# Minibinder substitutions at an edge of CheW

An arginine on a short helix marks this site on CheW, a chemotaxis protein from Hyphomicrobiales. The strands beside it mix charged and hydrophobic side chains.

Target sequence: MSETAQYLTLGLDGETFGISIRNVREILDMKPISRLPHAPHFLLGMIDVRGSGYPIVDLRLKLDLPSVPATEATRIIILDVPVGNRLVGVGFVADCVFEVTDIDESTVEPVPEVGGRWTSDYISGIGRKGDRFVVLFDLAKLMAHTRLPVATDHGGHAPAAA

Starting minibinder, 92 residues: MRRPKYSARELDRAVRRVVRENPEYEAELEPLPHGARKWRIRRPASDVTMFINLDDDGEALILVQGPERARREIVRKLERALGRRIEPYLLR

Predicted structure:
């Protein structure tokens, strides 16, 4: 039986990644970021969105890709990310945002254990859209080794079921 | 700056109205934990889809993708059904 799920697709270094739409709170244009002292290099700082502060992660740097200057296509994607036992609001900087698409999860292939470009440390699998691959993030794994400021979120959002 | 808040009831009523008044549109509802809701409204003939994710705080991500004229049309129809303006994120 085919099971489809909806993913927001985004670009990083010419590759297409996917994040479950269930985790997406907001998509913003690039804006000035307030730096955090002593933060890891991939943690650019904080932004304020209507009174809520969100830590901003540069996905390129988090994935050990070269940093690039922001362009008119650069977006901040605010997500609900499971970190430990908590749901944390986090912004990800991406080169661009493409679309929301259906991925047939029954056809998702595992990440190769050895020799692959991407690792299972932050990837749940490789999906397809037409002739293109979509690298599906595992948000919990992506942030598992990251110490983030605890965001206060009045509404709290439970992690999506896996 | 000011993001409008919605109730699940008002969004569901509005989405149902759009589909009822416009038979060429299709809609799906997926309830989520803690009162969150997800709607997908699409018109296949014009290749337009609207995604609405309502969180438990009453804030909604409204995301519309497709050709520009079709995007404007579906936004207008939802606004009419809601009786208020929306702030969609537009793709393509």
């Amino acid at each position: 039986m085919s099971e489809t799920a909806q993913y927001l697709t985004l670009g990083l270094d010419g590759e297409t990644f996917g994040i479950s739409i269930r985790n997406v709170r907001e998509i913003l244009d690039m804006k000035p970021i307030s730096r955090l002292p002593h933060a890891p290099h991939f943690l650019l700082g904080m932004i304020d969105v209507r009174g809520s502060g969100y830590p901003i992660v540069d996905l390129r740097l988090k994935l050990d890709l070269p940093s690039v200057p922001a362009t008119e296509a650069t977006r901040i994607i605010i997500l609900d990310v499971p970190v430990g036992n908590r749901l944390v609001g986090v912004g990800f900087v991406a080169d661009c945002v493409f679309e929301v698409t259906d991925i047939d999860e029954s056809t998702v292939e595992p990440v190769p254990e050895v020799g692959g470009r991407w690792t299972s440390d932050y990837i749940s699998g490789i999906g397809r859209k037409g002739d293109r691959f979509v690298v599906l993030f595992d948000l919990a794994k992506l942030m598992a080794h990251t110490r983030l400021p605890v965001a206060t979120d009045h509404g709290g959002h439970a992690p999506a079921a896996a | 700056m000011r993001r409008p808040k919605y109730s699940a009831r008002e969004l569901d009523r509005a989405v149902r109205r759009v589909v009822r008044e416009n038979p060429e549109y299709e809609a799906e509802l997926e309830p989520l934990p803690h009162g969150a809701r997800k709607w997908r409204i699409r018109r296949p003939a014009s290749d337009v889809t609207m995604f609405i994710n309502l969180d438990d705080d009453g804030e909604a991500l409204i995301l519309v993708q497709g050709p520009e004229r079709a995007r404007r049309e579906i936004v207008r129809k939802l606004e009419r059904a809601l009786g208020r303006r929306i702030e969609p994120y537009l793709l393509r």

All structures and binding effects here come from a computer model's assessment of the interface, not from measurement. Each mutant is made from, and compared with, the current lead. Residues belong to the binder unless labelled as the target's.

## Leu29 to Ser, Ala36 to Arg

Q: What do two more polar side chains do for the starting design?

A: They are predicted to strengthen binding greatly, making this the current lead. Unlike alanine, Arg36 reaches across, hydrogen-bonding to the backbone of target Arg22 and resting against target Leu87. Asp55 also gains a salt bridge to target Arg25. Position 29 has no steady contact either way, so Arg36 is the likelier contributor, though it is not tested alone.

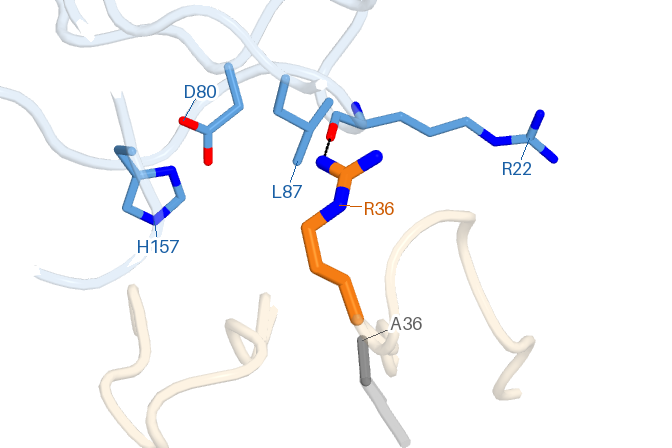
Ala36 to Arg near target Arg22 and Leu87, with the old side chain gray, the new one orange and target residues blue. These views use one predicted model apiece and draw its polar contacts as dashes; a bond that most other predictions lack is treated as absent in the text.

## Glu30 to Gln, Arg36 to Phe

Q: What if two charged residues turn neutral?

A: The modelled interaction gets much weaker. Gln30 loses the salt bridge to target Arg22. Phe36 lies against target Asp80, and its ring cannot donate arginine's hydrogen bond to the target backbone.

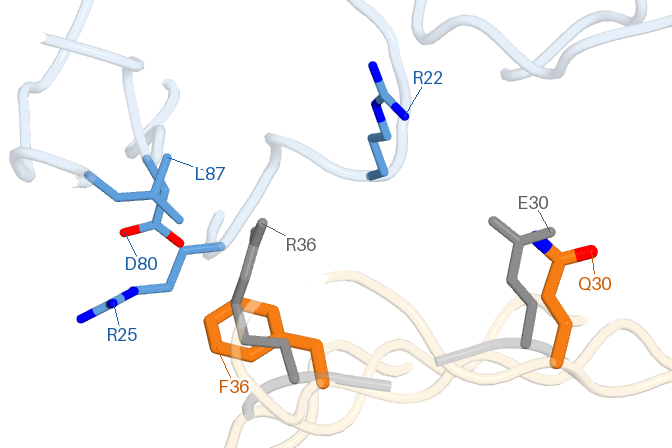
Arg36 to Phe and Glu30 to Gln, with target Arg22, Asp80 and Leu87.

## Arg40 to Gln, Asn53 to Phe, Leu61 to Lys

Q: How do substitutions across three strands fare?

A: They are predicted to impair binding severely. Gln40 trades a salt bridge with target Asp102 for a hydrogen bond to target Gln6. Phe53 forfeits hydrogen bonds to the backbone of target Ile21 and Val24. Lys61 leaves target Val24 and puts positive charge near target Arg50.

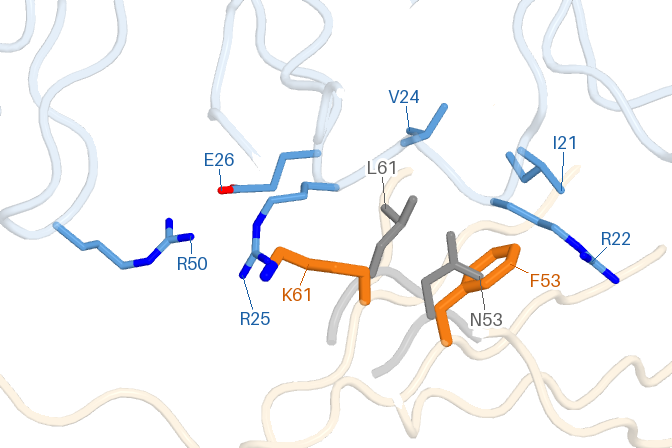
Leu61 to Lys and Asn53 to Phe, with target Ile21, Val24 and Arg50.

## Glu30 to Gln, Glu59 to Leu, Leu61 to Phe

Q: What follows from removing two acids and adding a ring?

A: This is expected to be a far weaker binder. The acids' salt bridges to target Arg22, Arg25 and Arg50 disappear, a plausible cause. Position 61 shifts from target Val24 and Arg25 to target Glu26 and Ile27.

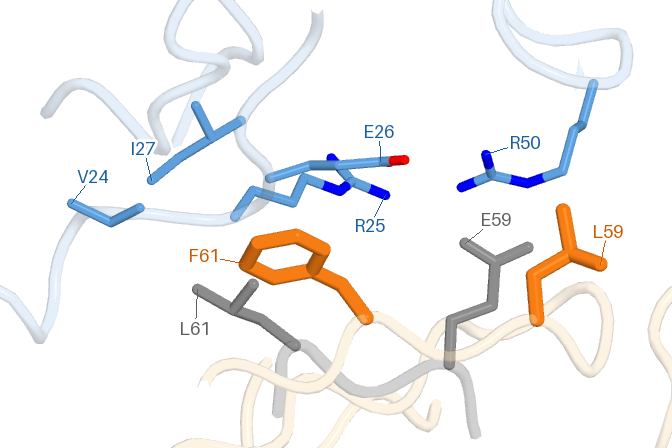
Leu61 to Phe and Glu59 to Leu, with target Arg25, Ile27 and Arg50.

## Thr49 to Gln, Asp56 to Tyr

Q: Do positions without steady target contacts matter?

A: The pair is predicted to improve binding and joins the current lead. Tyr56 only grazes target Arg25 and His154, and Gln49 has no steady partner, so the contacts leave the gain unexplained.

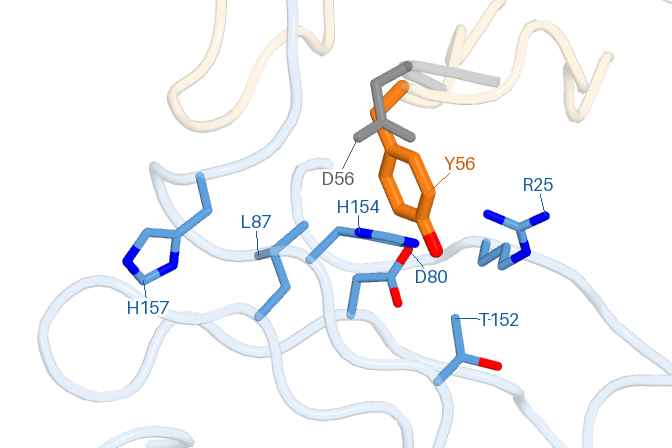
Asp56 to Tyr, with target Arg25 and His154.

## His34 to Gly, Lys38 to Arg, Gln65 to Ser

Q: What if two side chains shrink and one base replaces another?

A: The mutant is far inferior by the score. Gly34 gives up histidine's contact with target Leu87 and its hydrogen bond to the backbone of target Asn85. Arg38 loses the bond to target Gln6 while staying near the positive target Arg22. Ser65 preserves the contacts with target Val100.

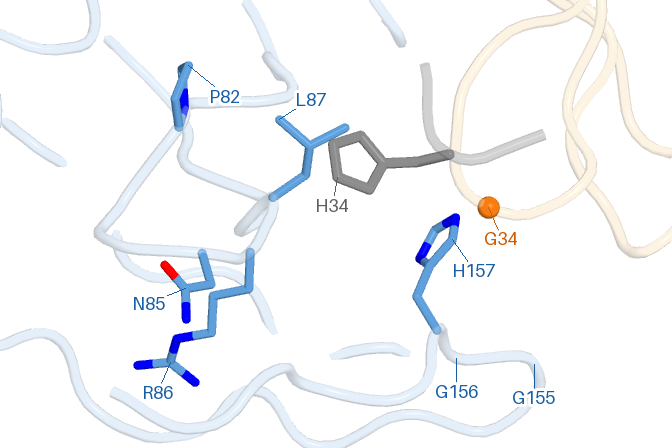
His34 to Gly, with target Asn85 and Leu87.

## Arg3 to Tyr, Glu59 to Pro, Gln65 to Ser

Q: How does a set that puts proline in a strand behave?

A: It is predicted to weaken binding sharply, and the model cannot place the binder reliably, so new contacts are unknown. Arg3 pairs with target Glu26 in the current lead, and Glu59 with target Arg25 and Arg50. Both charges go, and proline may distort the strand that also carries position 65.

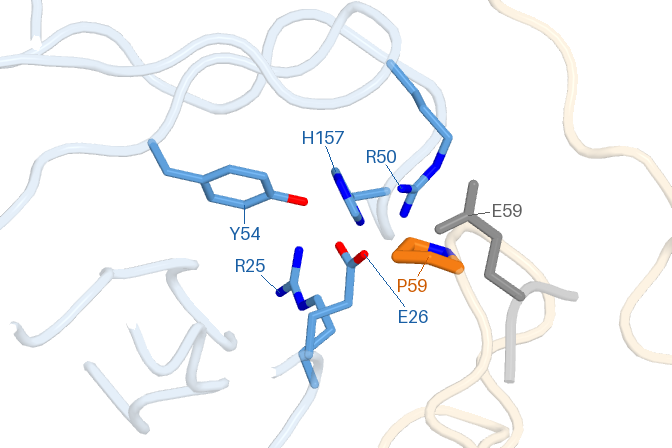
Glu59 to Pro, with target Arg25, Glu26 and Arg50.

## Leu61 to Trp, Tyr89 to Asp

Q: What happens when one aromatic arrives and another leaves?

A: Modelled binding becomes much weaker. Trp61 covers more than leucine, adding target Ile21 and Ile27. Asp89, however, loses tyrosine's hydrogen bond to target Arg75 and most of its contact with target Ile27. That loss, tryptophan's bulk or both could be responsible.

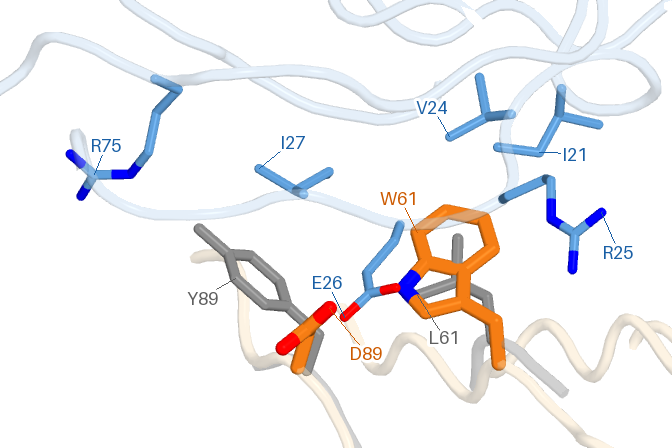
Leu61 to Trp and Tyr89 to Asp, with target Val24, Ile27 and Arg75.

## Lys38 to Leu, Asp55 to Gly, Tyr56 to Asp

Q: What comes of dropping a lysine and shifting an acid?

A: The mutant is superior by the score and becomes the current lead. Leu38 sacrifices a hydrogen bond to target Gln6 but removes positive charge near target Arg22, possibly easing repulsion. Gly55 loses the salt bridge to target Arg25, while the restored Asp56 meets target Leu87, close to target Asp80. No single substitution can be credited.

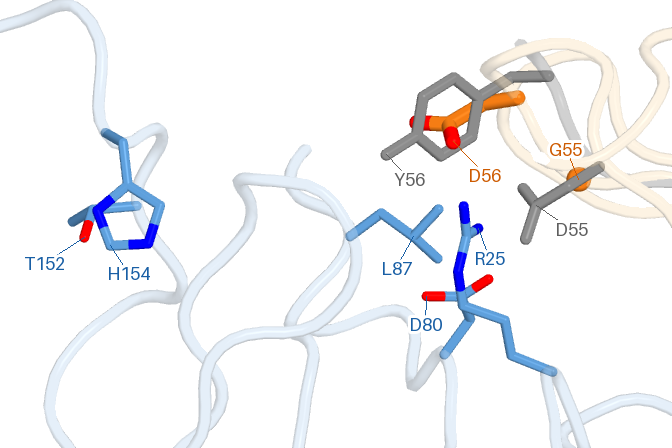
Tyr56 to Asp and Asp55 to Gly, with target Arg25, Asp80 and Leu87.

## Leu32 to Ala, Phe51 to Lys

Q: What if one hydrophobic residue shrinks and another takes a charge?

A: A much weaker binder is expected. Ala32 hardly reaches target Arg22, which leucine lies against. Lys51 hydrogen-bonds to target Gln6 but loses the ring's contact with target Val100, suggesting that nonpolar coverage matters here.

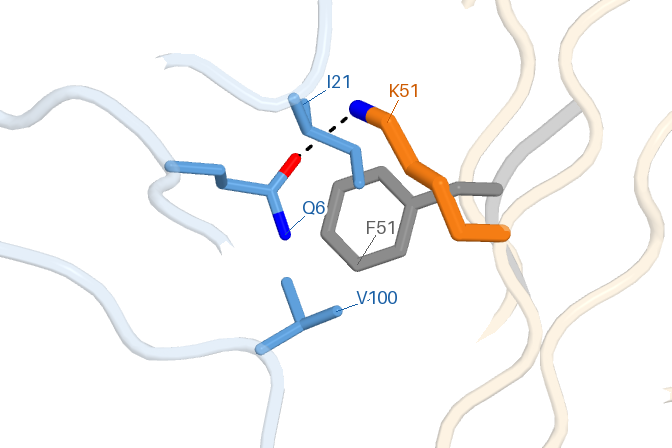
Phe51 to Lys, with target Gln6, Ile21 and Val100.

## Glu30 to Ile, Asp56 to Leu, Asp57 to Pro

Q: How do nonpolar replacements for three acids compare?

A: They are predicted to impair binding heavily. Ile30 still touches target Arg22 but cannot pair with its charge. Leu56 lets go of target Leu87, and Pro57 loses a salt bridge to target Arg25.

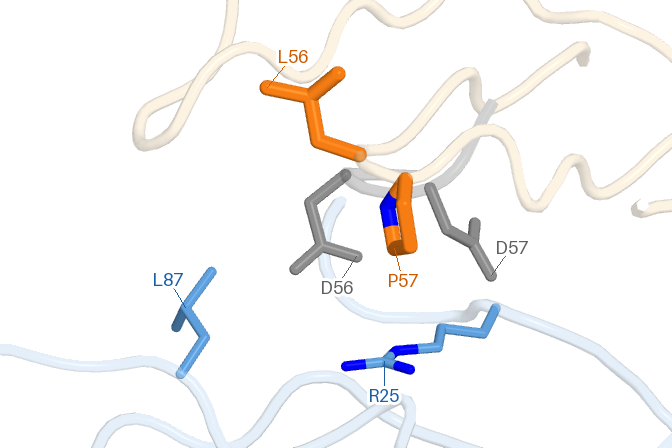
Asp56 to Leu and Asp57 to Pro, with target Arg25 and Leu87.

## Arg3 to Ser, Asp56 to Glu

Q: What do these two loop substitutions do?

A: Predicted binding is about unchanged, and the current lead stays. Ser3 loses the salt bridge to target Glu26 but also removes a like charge near target Arg50, effects that may cancel. Glu56 makes less contact with target Leu87.

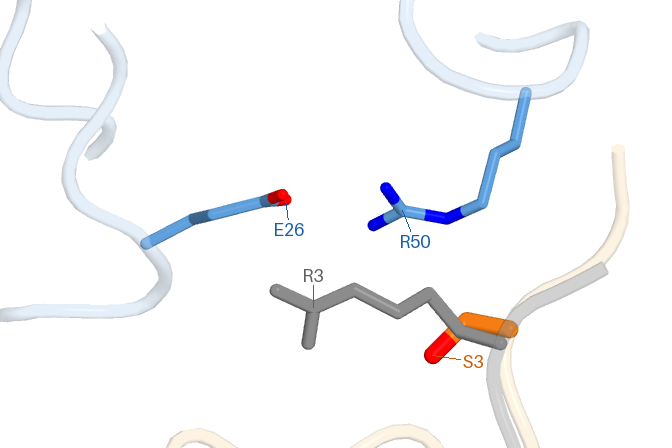
Arg3 to Ser, with target Glu26 and Arg50.

## Gln65 to Ser, Arg85 to Pro

Q: How does a shorter polar side chain fare alongside a loop proline?

A: The modelled interaction gets weaker. Ser65 keeps the hydrogen bond to the backbone of target Val100 but no longer reaches target Glu99. Position 85 has no steady contact, so any effect of proline is probably indirect.

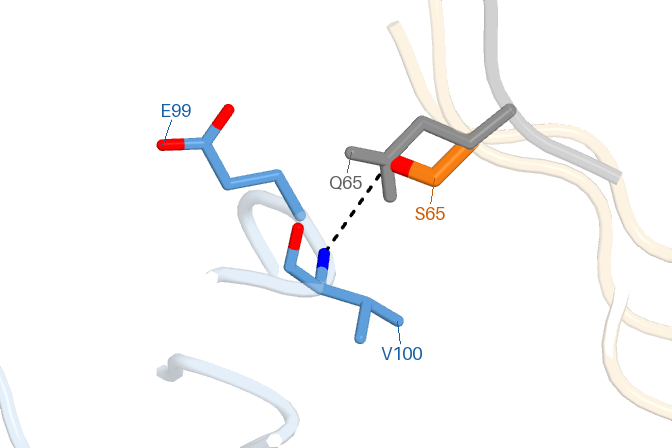
Gln65 to Ser, with target Glu99 and Val100.

## Leu32 to Tyr, Arg40 to Tyr, Glu59 to Asp

Q: What about two tyrosines and a shorter acid?

A: This mutant is inferior by the score. Tyr32 and Tyr40 add hydrogen bonds to target Asn23 and Gln6, respectively. These apparently do not repay the lost salt bridges from position 40 to target Asp102 and from 59 to target Arg25.

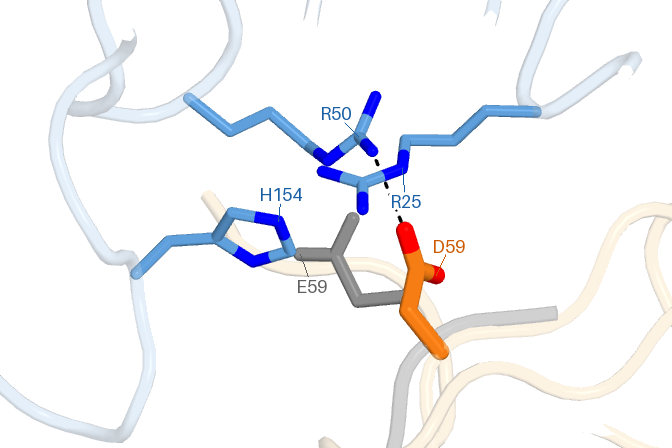
Glu59 to Asp, with target Arg25 and Arg50.

## Leu32 to Trp, Gln65 to Phe

Q: How does the interface respond to two large rings?

A: They are predicted to weaken binding substantially. Trp32 meets target Arg22, as leucine does. Phe65 stays against target Val100 but loses the backbone hydrogen bond and the contact with target Glu99. Arg36 also leaves target Leu87, hinting at wider rearrangement.

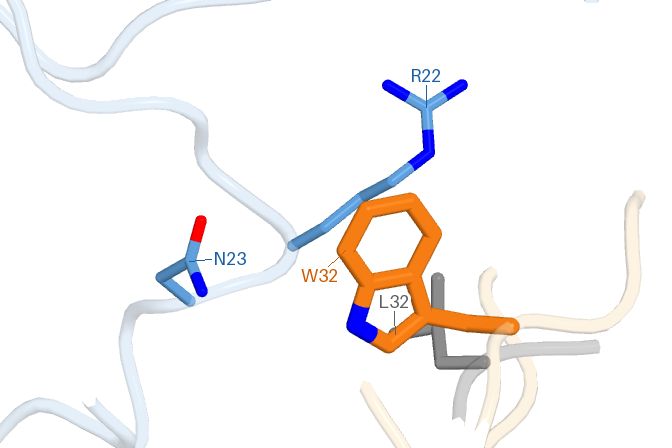
Leu32 to Trp, with target Arg22 and Asn23.

## His34 to Asp, Phe51 to Ser, Leu91 to Tyr

Q: What if two rings go and another appears elsewhere?

A: The result is expected to bind far more weakly. Asp34 loses nearly all of histidine's contact with target Pro82 and Asn85 through Leu87. Ser51 bonds to target Gln6 but leaves target Ile21 and Val100. Tyr91 keeps target Glu99 and adds target Phe98, seemingly too little to compensate.

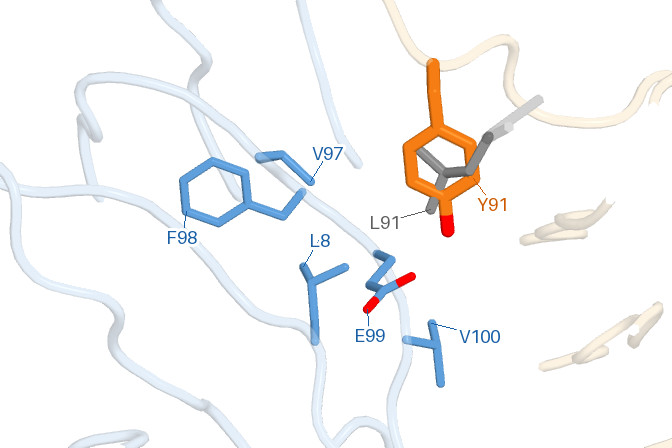
Leu91 to Tyr, with target Phe98 and Glu99.

## What CheW wants from a binder

The top-ranked design is: MRRPKYSARELDRAVRRVVRENPEYEAESEPLPHGRRLWRIRRPASDVQMFINLGDDGEALILVQGPERARREIVRKLERALGRRIEPYLLR

It carries Leu29 to Ser, Ala36 to Arg, Lys38 to Leu, Thr49 to Gln and Asp55 to Gly. Its interface is confidently modelled, and it is predicted to bind far more strongly than the start.

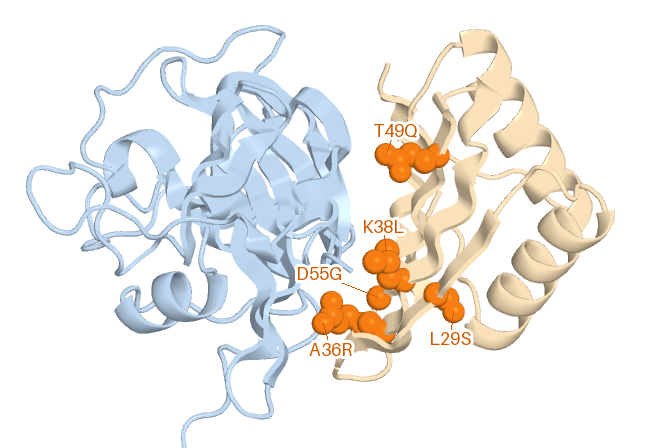
The final complex, with the target pale blue, the binder pale orange and side chains that differ from the start as orange spheres.

Because substitutions come in groups, each position's preference is an inference. The predictions favor complementary charges: Glu30 facing target Arg22, Asp57 and Glu59 facing target Arg25, Glu59 also reaching target Arg50, and Arg40 facing target Asp102. They favor polar side chains that bond to the target's backbone, namely His34, Arg36, Gln49, Asn53 and Gln65. Hydrophobic or aromatic residues complete the fit: Leu32 along target Arg22, Phe51 over target Ile21 and Val100, Leu61 on target Val24, and Tyr89 on target Ile27.

The predictions disfavor stripping the acids that pair with the target's arginines, removing the rings at 34, 51 or 89, and replacing backbone-bonding side chains with phenylalanine. Positive charge at 38 or 61, and extra bulk at 32 or 61, also look best avoided.